Researcher: The target is the ribonuclease VapC from Acidobacteriota. The site is a largely hydrophobic surface of helices and a short strand, bordered by loops, and the binder is a 90-residue minibinder.

Target sequence: MTAADEPFALSEVVLAGFLRIVTNPKIFDPPSPMETAIAFCQRLVDWPRAVPVVPSRRHWDIFVGLCANIHGALVTDAYLAALAIEHGCELITTDSDFARFSGLRWRHPFAA

Starting binder: SNGDEAAAIRFARNLARGFRRGYITKEEAVNNSRVVARYVAQESGSDEPMRLFRRFEREAERLSDDEFVRSLFAFLREMGRELAEARRRQ

Here is the predicted structure of the unmutated complex.
Amino acid sequence: MTAADEPFALSEVVLAGFLRIVTNPKIFDPPSPMETAIAFCQRLVDWPRAVPVVPSRRHWDIFVGLCANIHGALVTDAYLAALAIEHGCELITTDSDFARFSGLRWRHPFAA
Amino acid sequence: SNGDEAAAIRFARNLARGFRRGYITKEEAVNNSRVVARYVAQESGSDEPMRLFRRFEREAERLSDDEFVRSLFAFLREMGRELAEARRRQ
Repeated sequence: MTAADEPFALSEVVLAGFLRIVTNPKIFDPPSPMETAIAFCQRLVDWPRAVPVVPSRRHWDIFVGLCANIHGALVTDAYLAALAIEHGCELITTDSDFARFSGLRWRHPFAA
Repeated sequence: SNGDEAAAIRFARNLARGFRRGYITKEEAVNNSRVVARYVAQESGSDEPMRLFRRFEREAERLSDDEFVRSLFAFLREMGRELAEARRRQ
């Protein structure tokens, strides 16, 4: 399984916000039927490069381990790395900062 | 195709309307645009839509309402063009 370098960009919270907005007749004229809006989101969720962005029981332990020698903005990178490690995914990213995370399989999208 | 660009412009018009009427925040309009950028990146097989989105996102915070709406239209029109081009190659 291969993951994109921005799995947070498609979190369920962002997708729920999208569904709320495009189906609301006060905002969209005409509003999208809910079934249509869900089908659109489902195509993004089914993308072969998508990573399930739901942490499970092990995520916290992996995440804390990755945080040992980092701070600030890299904490978010550690969170993403932990999701990829927990789910056995390869993270595809242009950000070489991910090279510091032991146990993470990653590659640059344009190196392949 | 022309249909993809027209759909993107219609999407931008709706978001701009919601924003100006106060039904959605600038952040909500930006997050909806992120979903579009990710979709176009997926369909085109390219990271360019997301790079363009990040530039749009960075500027949005500092823009006046009028400038933001113009930037939103410009960004989403480009997403429509990218999608149309990607579909022609398929």

Modeller: All the structures and outcomes here are predictions from a model, untested by experiment. The binder's first helix lies against the target's loop around I27 and F28, while its second runs across target F18, I21, F40, L44 and W47.

Researcher: The first round swaps R38L and R54E into the binder. What happens?

Modeller: R38, on the second helix, rests against target L10 and W47, and R54, on the third, forms a salt bridge with target E6. The double swap is predicted to bind more tightly and becomes the running best. L38 meets target F8 and L44, E54 has no lasting partner, and binder D47 gains a salt bridge with target R49. Leucine plausibly suits this oily patch better than arginine, though the swaps' effects cannot be separated.

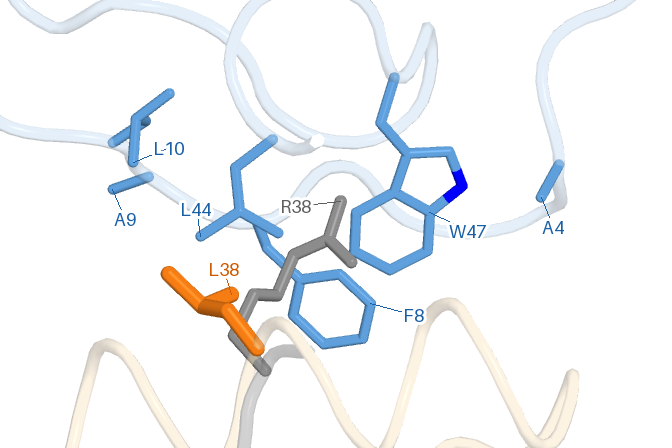
R38L near target F8, L10, L44 and W47, with the old side chain gray, the new one orange and target residues blue. Here and below, any dashes link polar atoms that lie close in one sampled model; only those that persist from model to model count as bonds in the text.

Researcher: What does R55E do on top of that?

Modeller: R55, on the third helix, makes no regular contact with the target. Predicted binding is about the same, so the running best stays. E55 finds no partner either, which probably explains why reversing the charge matters little.

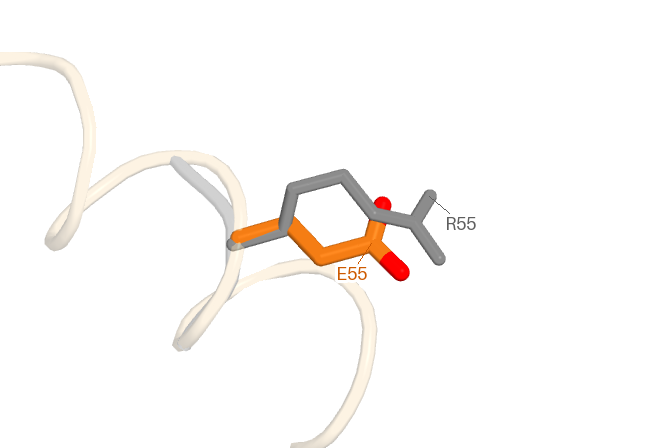
R55E, with the old binder overlaid on the new pose and no target residue near enough to draw.

Researcher: How about N14D with L38E?

Modeller: N14, on the first helix, lies against target F28 and hydrogen-bonds to the backbone of target D29; L38 touches target F8 and L44. Predicted affinity decreases sharply, and both swaps are dropped. The pose shifts, and although D14 keeps its contacts, E38 loses F8. A carboxylate among hydrophobic residues could be costly, as could one beside target D29.

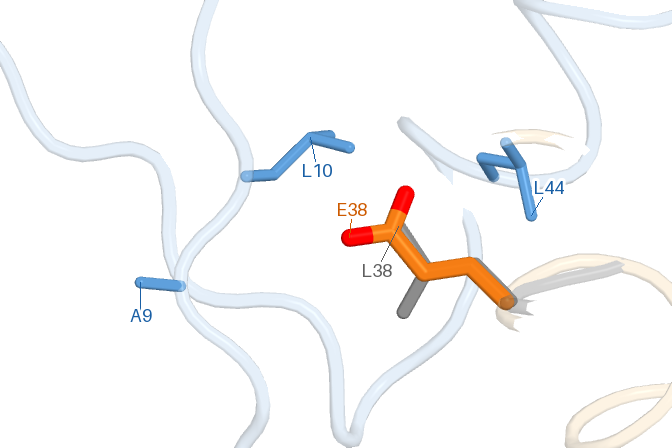
L38E near target A9, L10 and L44, with the old binder overlaid on the new pose.

Researcher: And Y23L?

Modeller: Y23, in the loop between the first two helices, leans on target K26 and I27. Predicted affinity hardly changes, and the running best keeps tyrosine. Leucine touches the same residues, so the ring and hydroxyl seem dispensable.

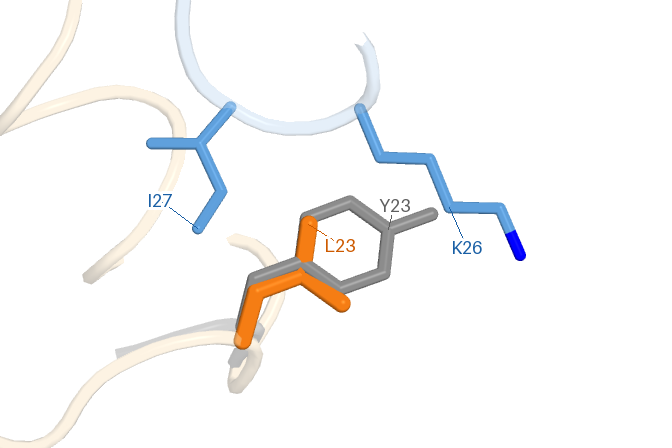
Y23L beside target K26 and I27.

Researcher: What comes of L15W?

Modeller: Binder L15, on the first helix, sits against target F28. The variant is an equally good predicted binder and is not adopted. W15 still meets F28, and binder R34 gains a hydrogen bond to the backbone of target A9, but binder F11 loses target F18 and V22. Gains and losses may cancel.

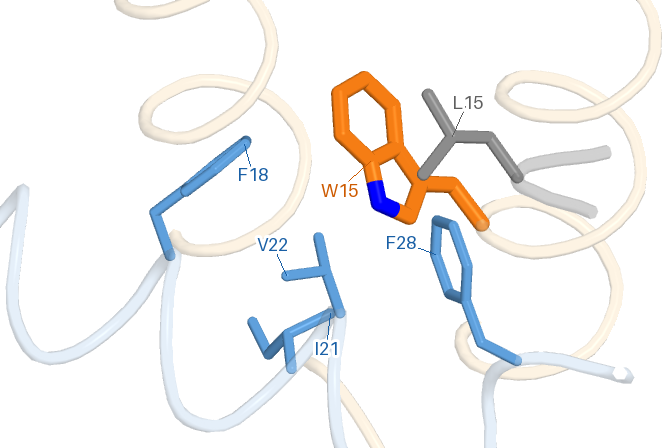
L15W with target F18, I21, V22 and F28.

Researcher: What about N14Y?

Modeller: This replaces the asparagine that touches target F28 and bonds to the D29 backbone. The design is expected to be a much weaker binder and is set aside. It has no reliable pose, so new contacts cannot be read. Tyrosine may be too bulky to nestle against the loop and make that bond.

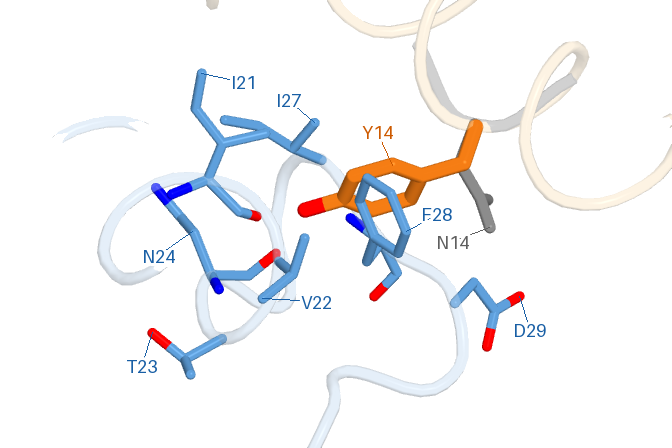
N14Y overlaid on the earlier pose, near target I27, F28 and D29.

Researcher: How does R17K fare?

Modeller: R17, also on the first helix, hydrogen-bonds to the backbone of target I27. Predicted binding is essentially unchanged, and arginine stays. Lysine only brushes target K26, I27 and D29, suggesting that the bond contributes little.

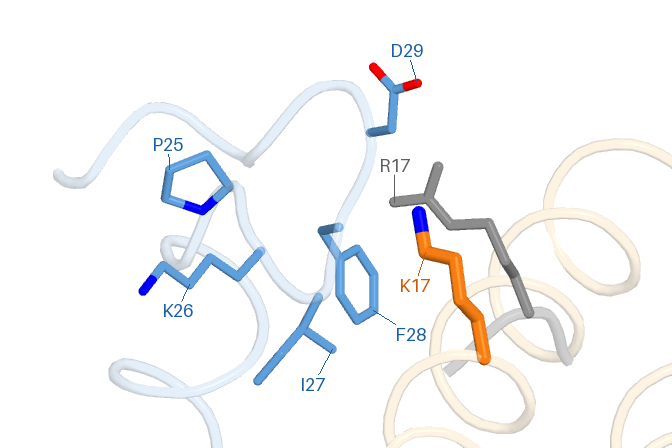
R17K beside the target loop from P25 to D29.

Researcher: And R17P, at the same position?

Modeller: Again the arginine bonded to target I27 is replaced. This variant is a far poorer predicted binder and is discarded. No trustworthy pose emerges. Since lysine is tolerated, the likely cause is proline itself, which lacks a backbone NH and disrupts helices.

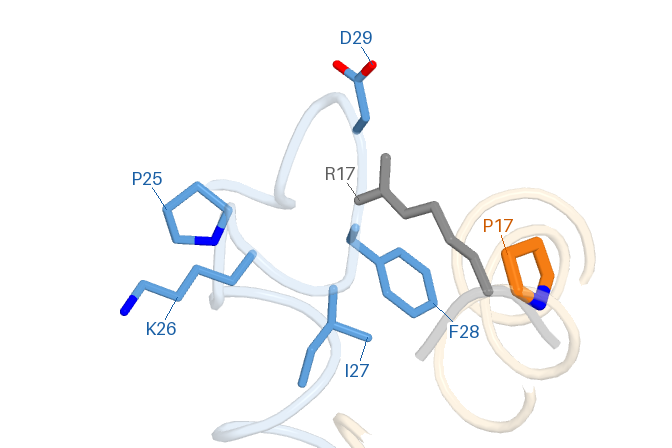
R17P overlaid on the earlier pose, beside target P25 to D29.

Researcher: What happens with L15F and L38I together?

Modeller: Binder L15 contacts target F28, and L38 contacts target F8 and L44. The pair is predicted to bind more weakly, so both leucines remain. F15 keeps F28, while I38 holds L44 and trades F8 for target W47. Binder E27 also comes near target D77, a like charge. Tryptophan is tolerated at 15, which casts some suspicion on isoleucine's branched shape, but neither swap is isolated.

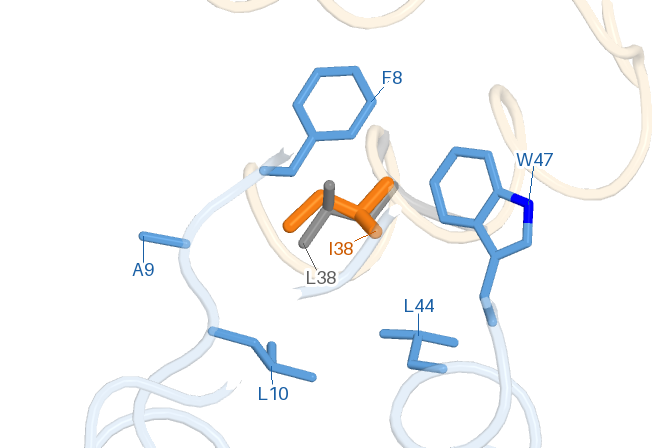
L38I near target F8, L44 and W47, with the old binder overlaid on the new pose.

Researcher: And N14F with L38Y?

Modeller: N14 holds the target loop at F28 and D29, while L38 lies against target F8 and L44. Predicted binding is much weaker, and the running best stands. The complex has no dependable pose. A ring at 14 may be enough to explain this, as with N14Y, so little can be concluded about tyrosine at 38.

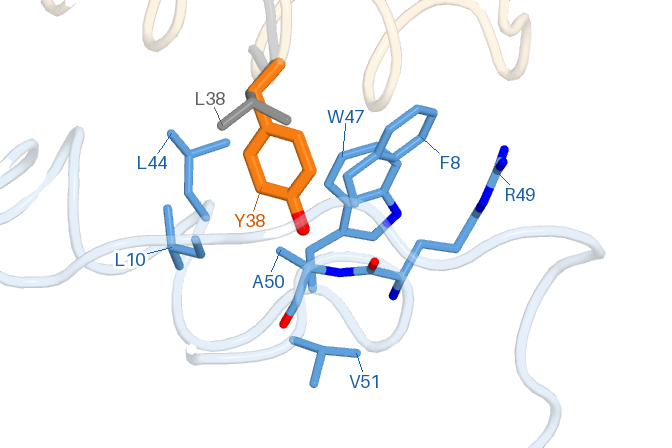
L38Y overlaid on the earlier pose, near target F8, L10, L44 and W47.

Researcher: What does Q42M do?

Modeller: Q42, on the second helix, hydrogen-bonds to the backbone of target R43 and touches target W47. Predicted affinity increases, making this the running best. Methionine gives up the bond but lies against target R43, L44 and W47. Its flexible nonpolar chain probably covers this surface better than an amide does.

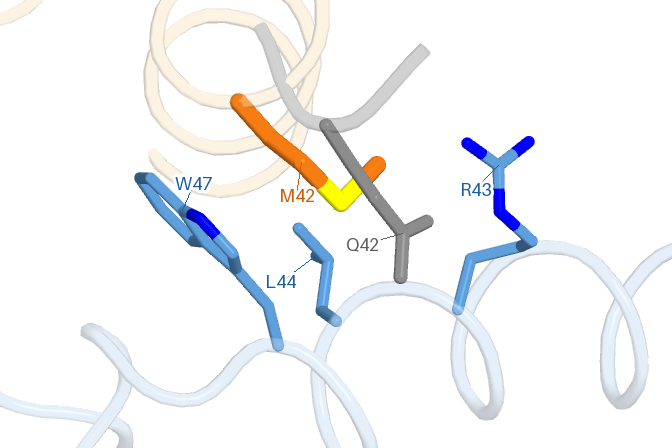
Q42M with target R43, L44 and W47.

Researcher: How about N32M?

Modeller: N32, on the second helix, sits against target F18 and I21. The variant is a better predicted binder, and the swap is carried forward. M32 has the same partners, so the gain likely comes from replacing a polar amide with a side chain that matches their hydrophobic character.

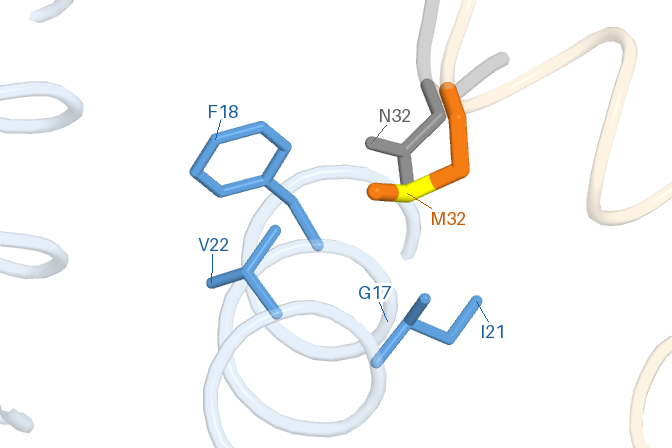
N32M with target G17, F18, I21 and V22.

Researcher: What about Y23L, N31D, A41V and L52A in one round?

Modeller: Y23 touches target K26 and I27. On the second helix, N31 meets target V14 and A41 grazes target W47, while L52, on the third, has no lasting target contact. The combination is expected to be a stronger binder, and all four swaps join the running best. L23 and D31 keep their partners, A52 stays clear, and V41 reaches target F8 and W47. Binder R21 and R34 gain hydrogen bonds to the backbones of target K26 and A9, respectively. Valine filling space beside the aromatic rings is a plausible contributor, but no single swap can be credited, and Y23L alone is neutral in its earlier round.

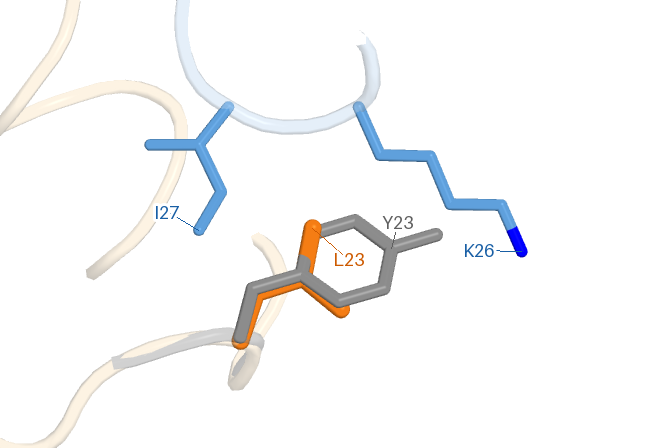
Y23L beside target K26 and I27, with the old binder overlaid on the new pose.

Researcher: What follows from G18E?

Modeller: Binder G18, on the first helix, only just reaches target I27. Predicted affinity decreases greatly, so glycine stays. E18 presses on I27, and binder N14 and R21 lose their hydrogen bonds to the target loop. Having no side chain here probably lets the helix come close enough to make them.

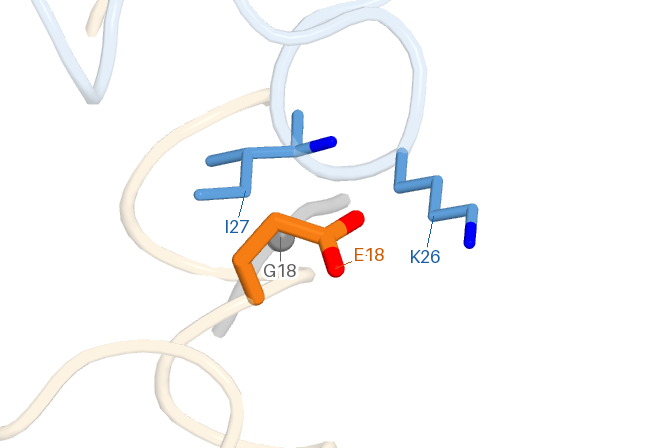
G18E beside target K26 and I27.

Researcher: And M42V?

Modeller: M42 covers target R43, L44 and W47. The variant is predicted to bind more weakly, and methionine is retained. Valine misses L44, and binder V41 loses target F8. Together with the glutamine comparison, this suggests that the position needs both length and nonpolar character.

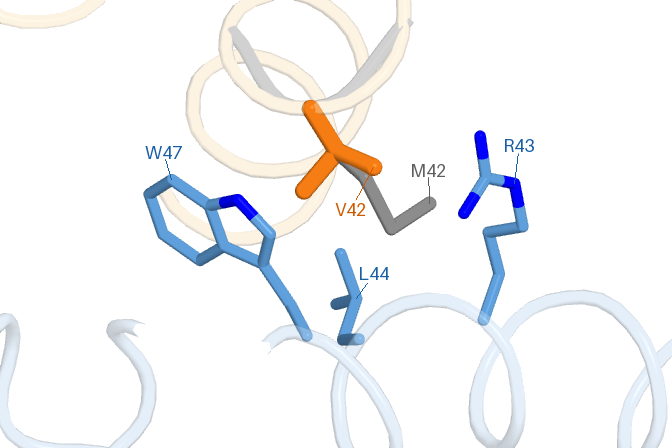
M42V near target R43, L44 and W47, with the old binder overlaid on the new pose.

Researcher: How do N14E and V41S fare together?

Modeller: N14 engages target F28 and D29, and V41 touches target F8 and W47. This is a poorer predicted binder, so neither swap is kept. E14 preserves the loop contacts, whereas S41 loses F8 and scarcely reaches W47. Lost hydrophobic packing could be responsible, as could a negative charge beside target D29.

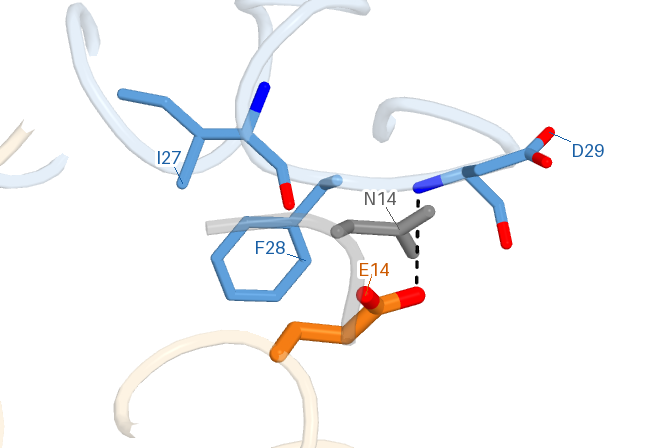
N14E with target I27, F28 and D29.

Researcher: What about M32E with Y39F?

Modeller: M32 lies against target G17, F18 and I21, and Y39, on the same helix, against target F40. Predicted binding is weaker, leaving the running best unchanged. F39 keeps F40. E32 still touches F18 and I21 and hydrogen-bonds to the F18 backbone, but loses G17. Burying a charge there probably costs more than the bond returns, although Y39F may contribute.

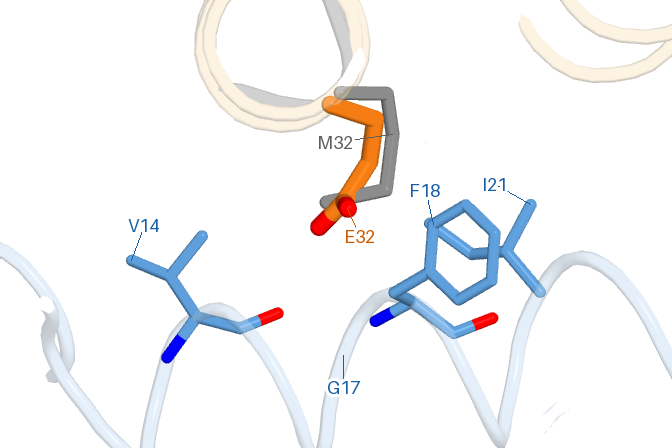
M32E near target V14, G17, F18 and I21, with the old binder overlaid on the new pose.

Researcher: Which design is best overall?

Modeller: The one carrying Y23L, N31D, N32M, R38L, A41V, Q42M, L52A and R54E. It is predicted to bind much more tightly than the start, with a confidently modelled interface.

Final binder: SNGDEAAAIRFARNLARGFRRGLITKEEAVDMSRVVALYVVMESGSDEPMRAFERFEREAERLSDDEFVRSLFAFLREMGRELAEARRRQ

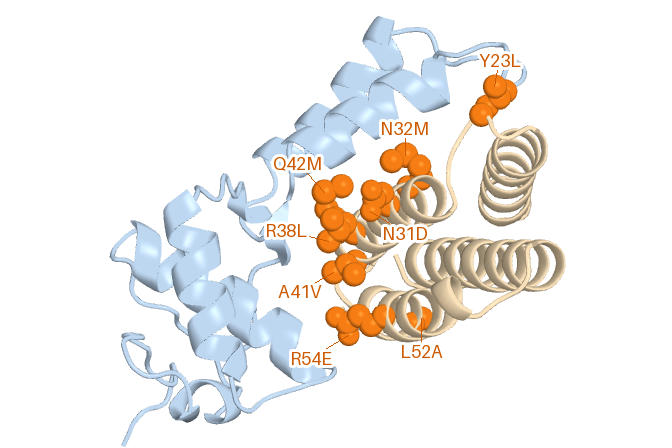
The final complex, with the target pale blue, the binder pale orange and side chains that differ from the start as orange spheres.

Researcher: So what does this target want from a binder?

Modeller: The predictions favor a hydrophobic face on the binder's second helix. Methionine suits position 32, against target F18 and I21, and position 42, across target R43, L44 and W47. L38 and V41 fit beside target F8, though their support comes only from combined swaps. Binder F11, L15 and V35 add nonpolar packing around target F18 and F28. Salt bridges join binder E28, E43 and D47 to target R20, R43 and R49, respectively, but their importance is unprobed.

Against the target's K26 to D29 loop, the predictions favor close approach, with a small, neutral hydrogen-bonding asparagine at binder position 14 and glycine at 18. Positions 15, 17, 23 and 55 allow some latitude. Avoid aromatic rings at 14, proline at 17, glutamate at 18 and a short side chain at 42, and, less certainly, negative charges at 14, 32 and 38.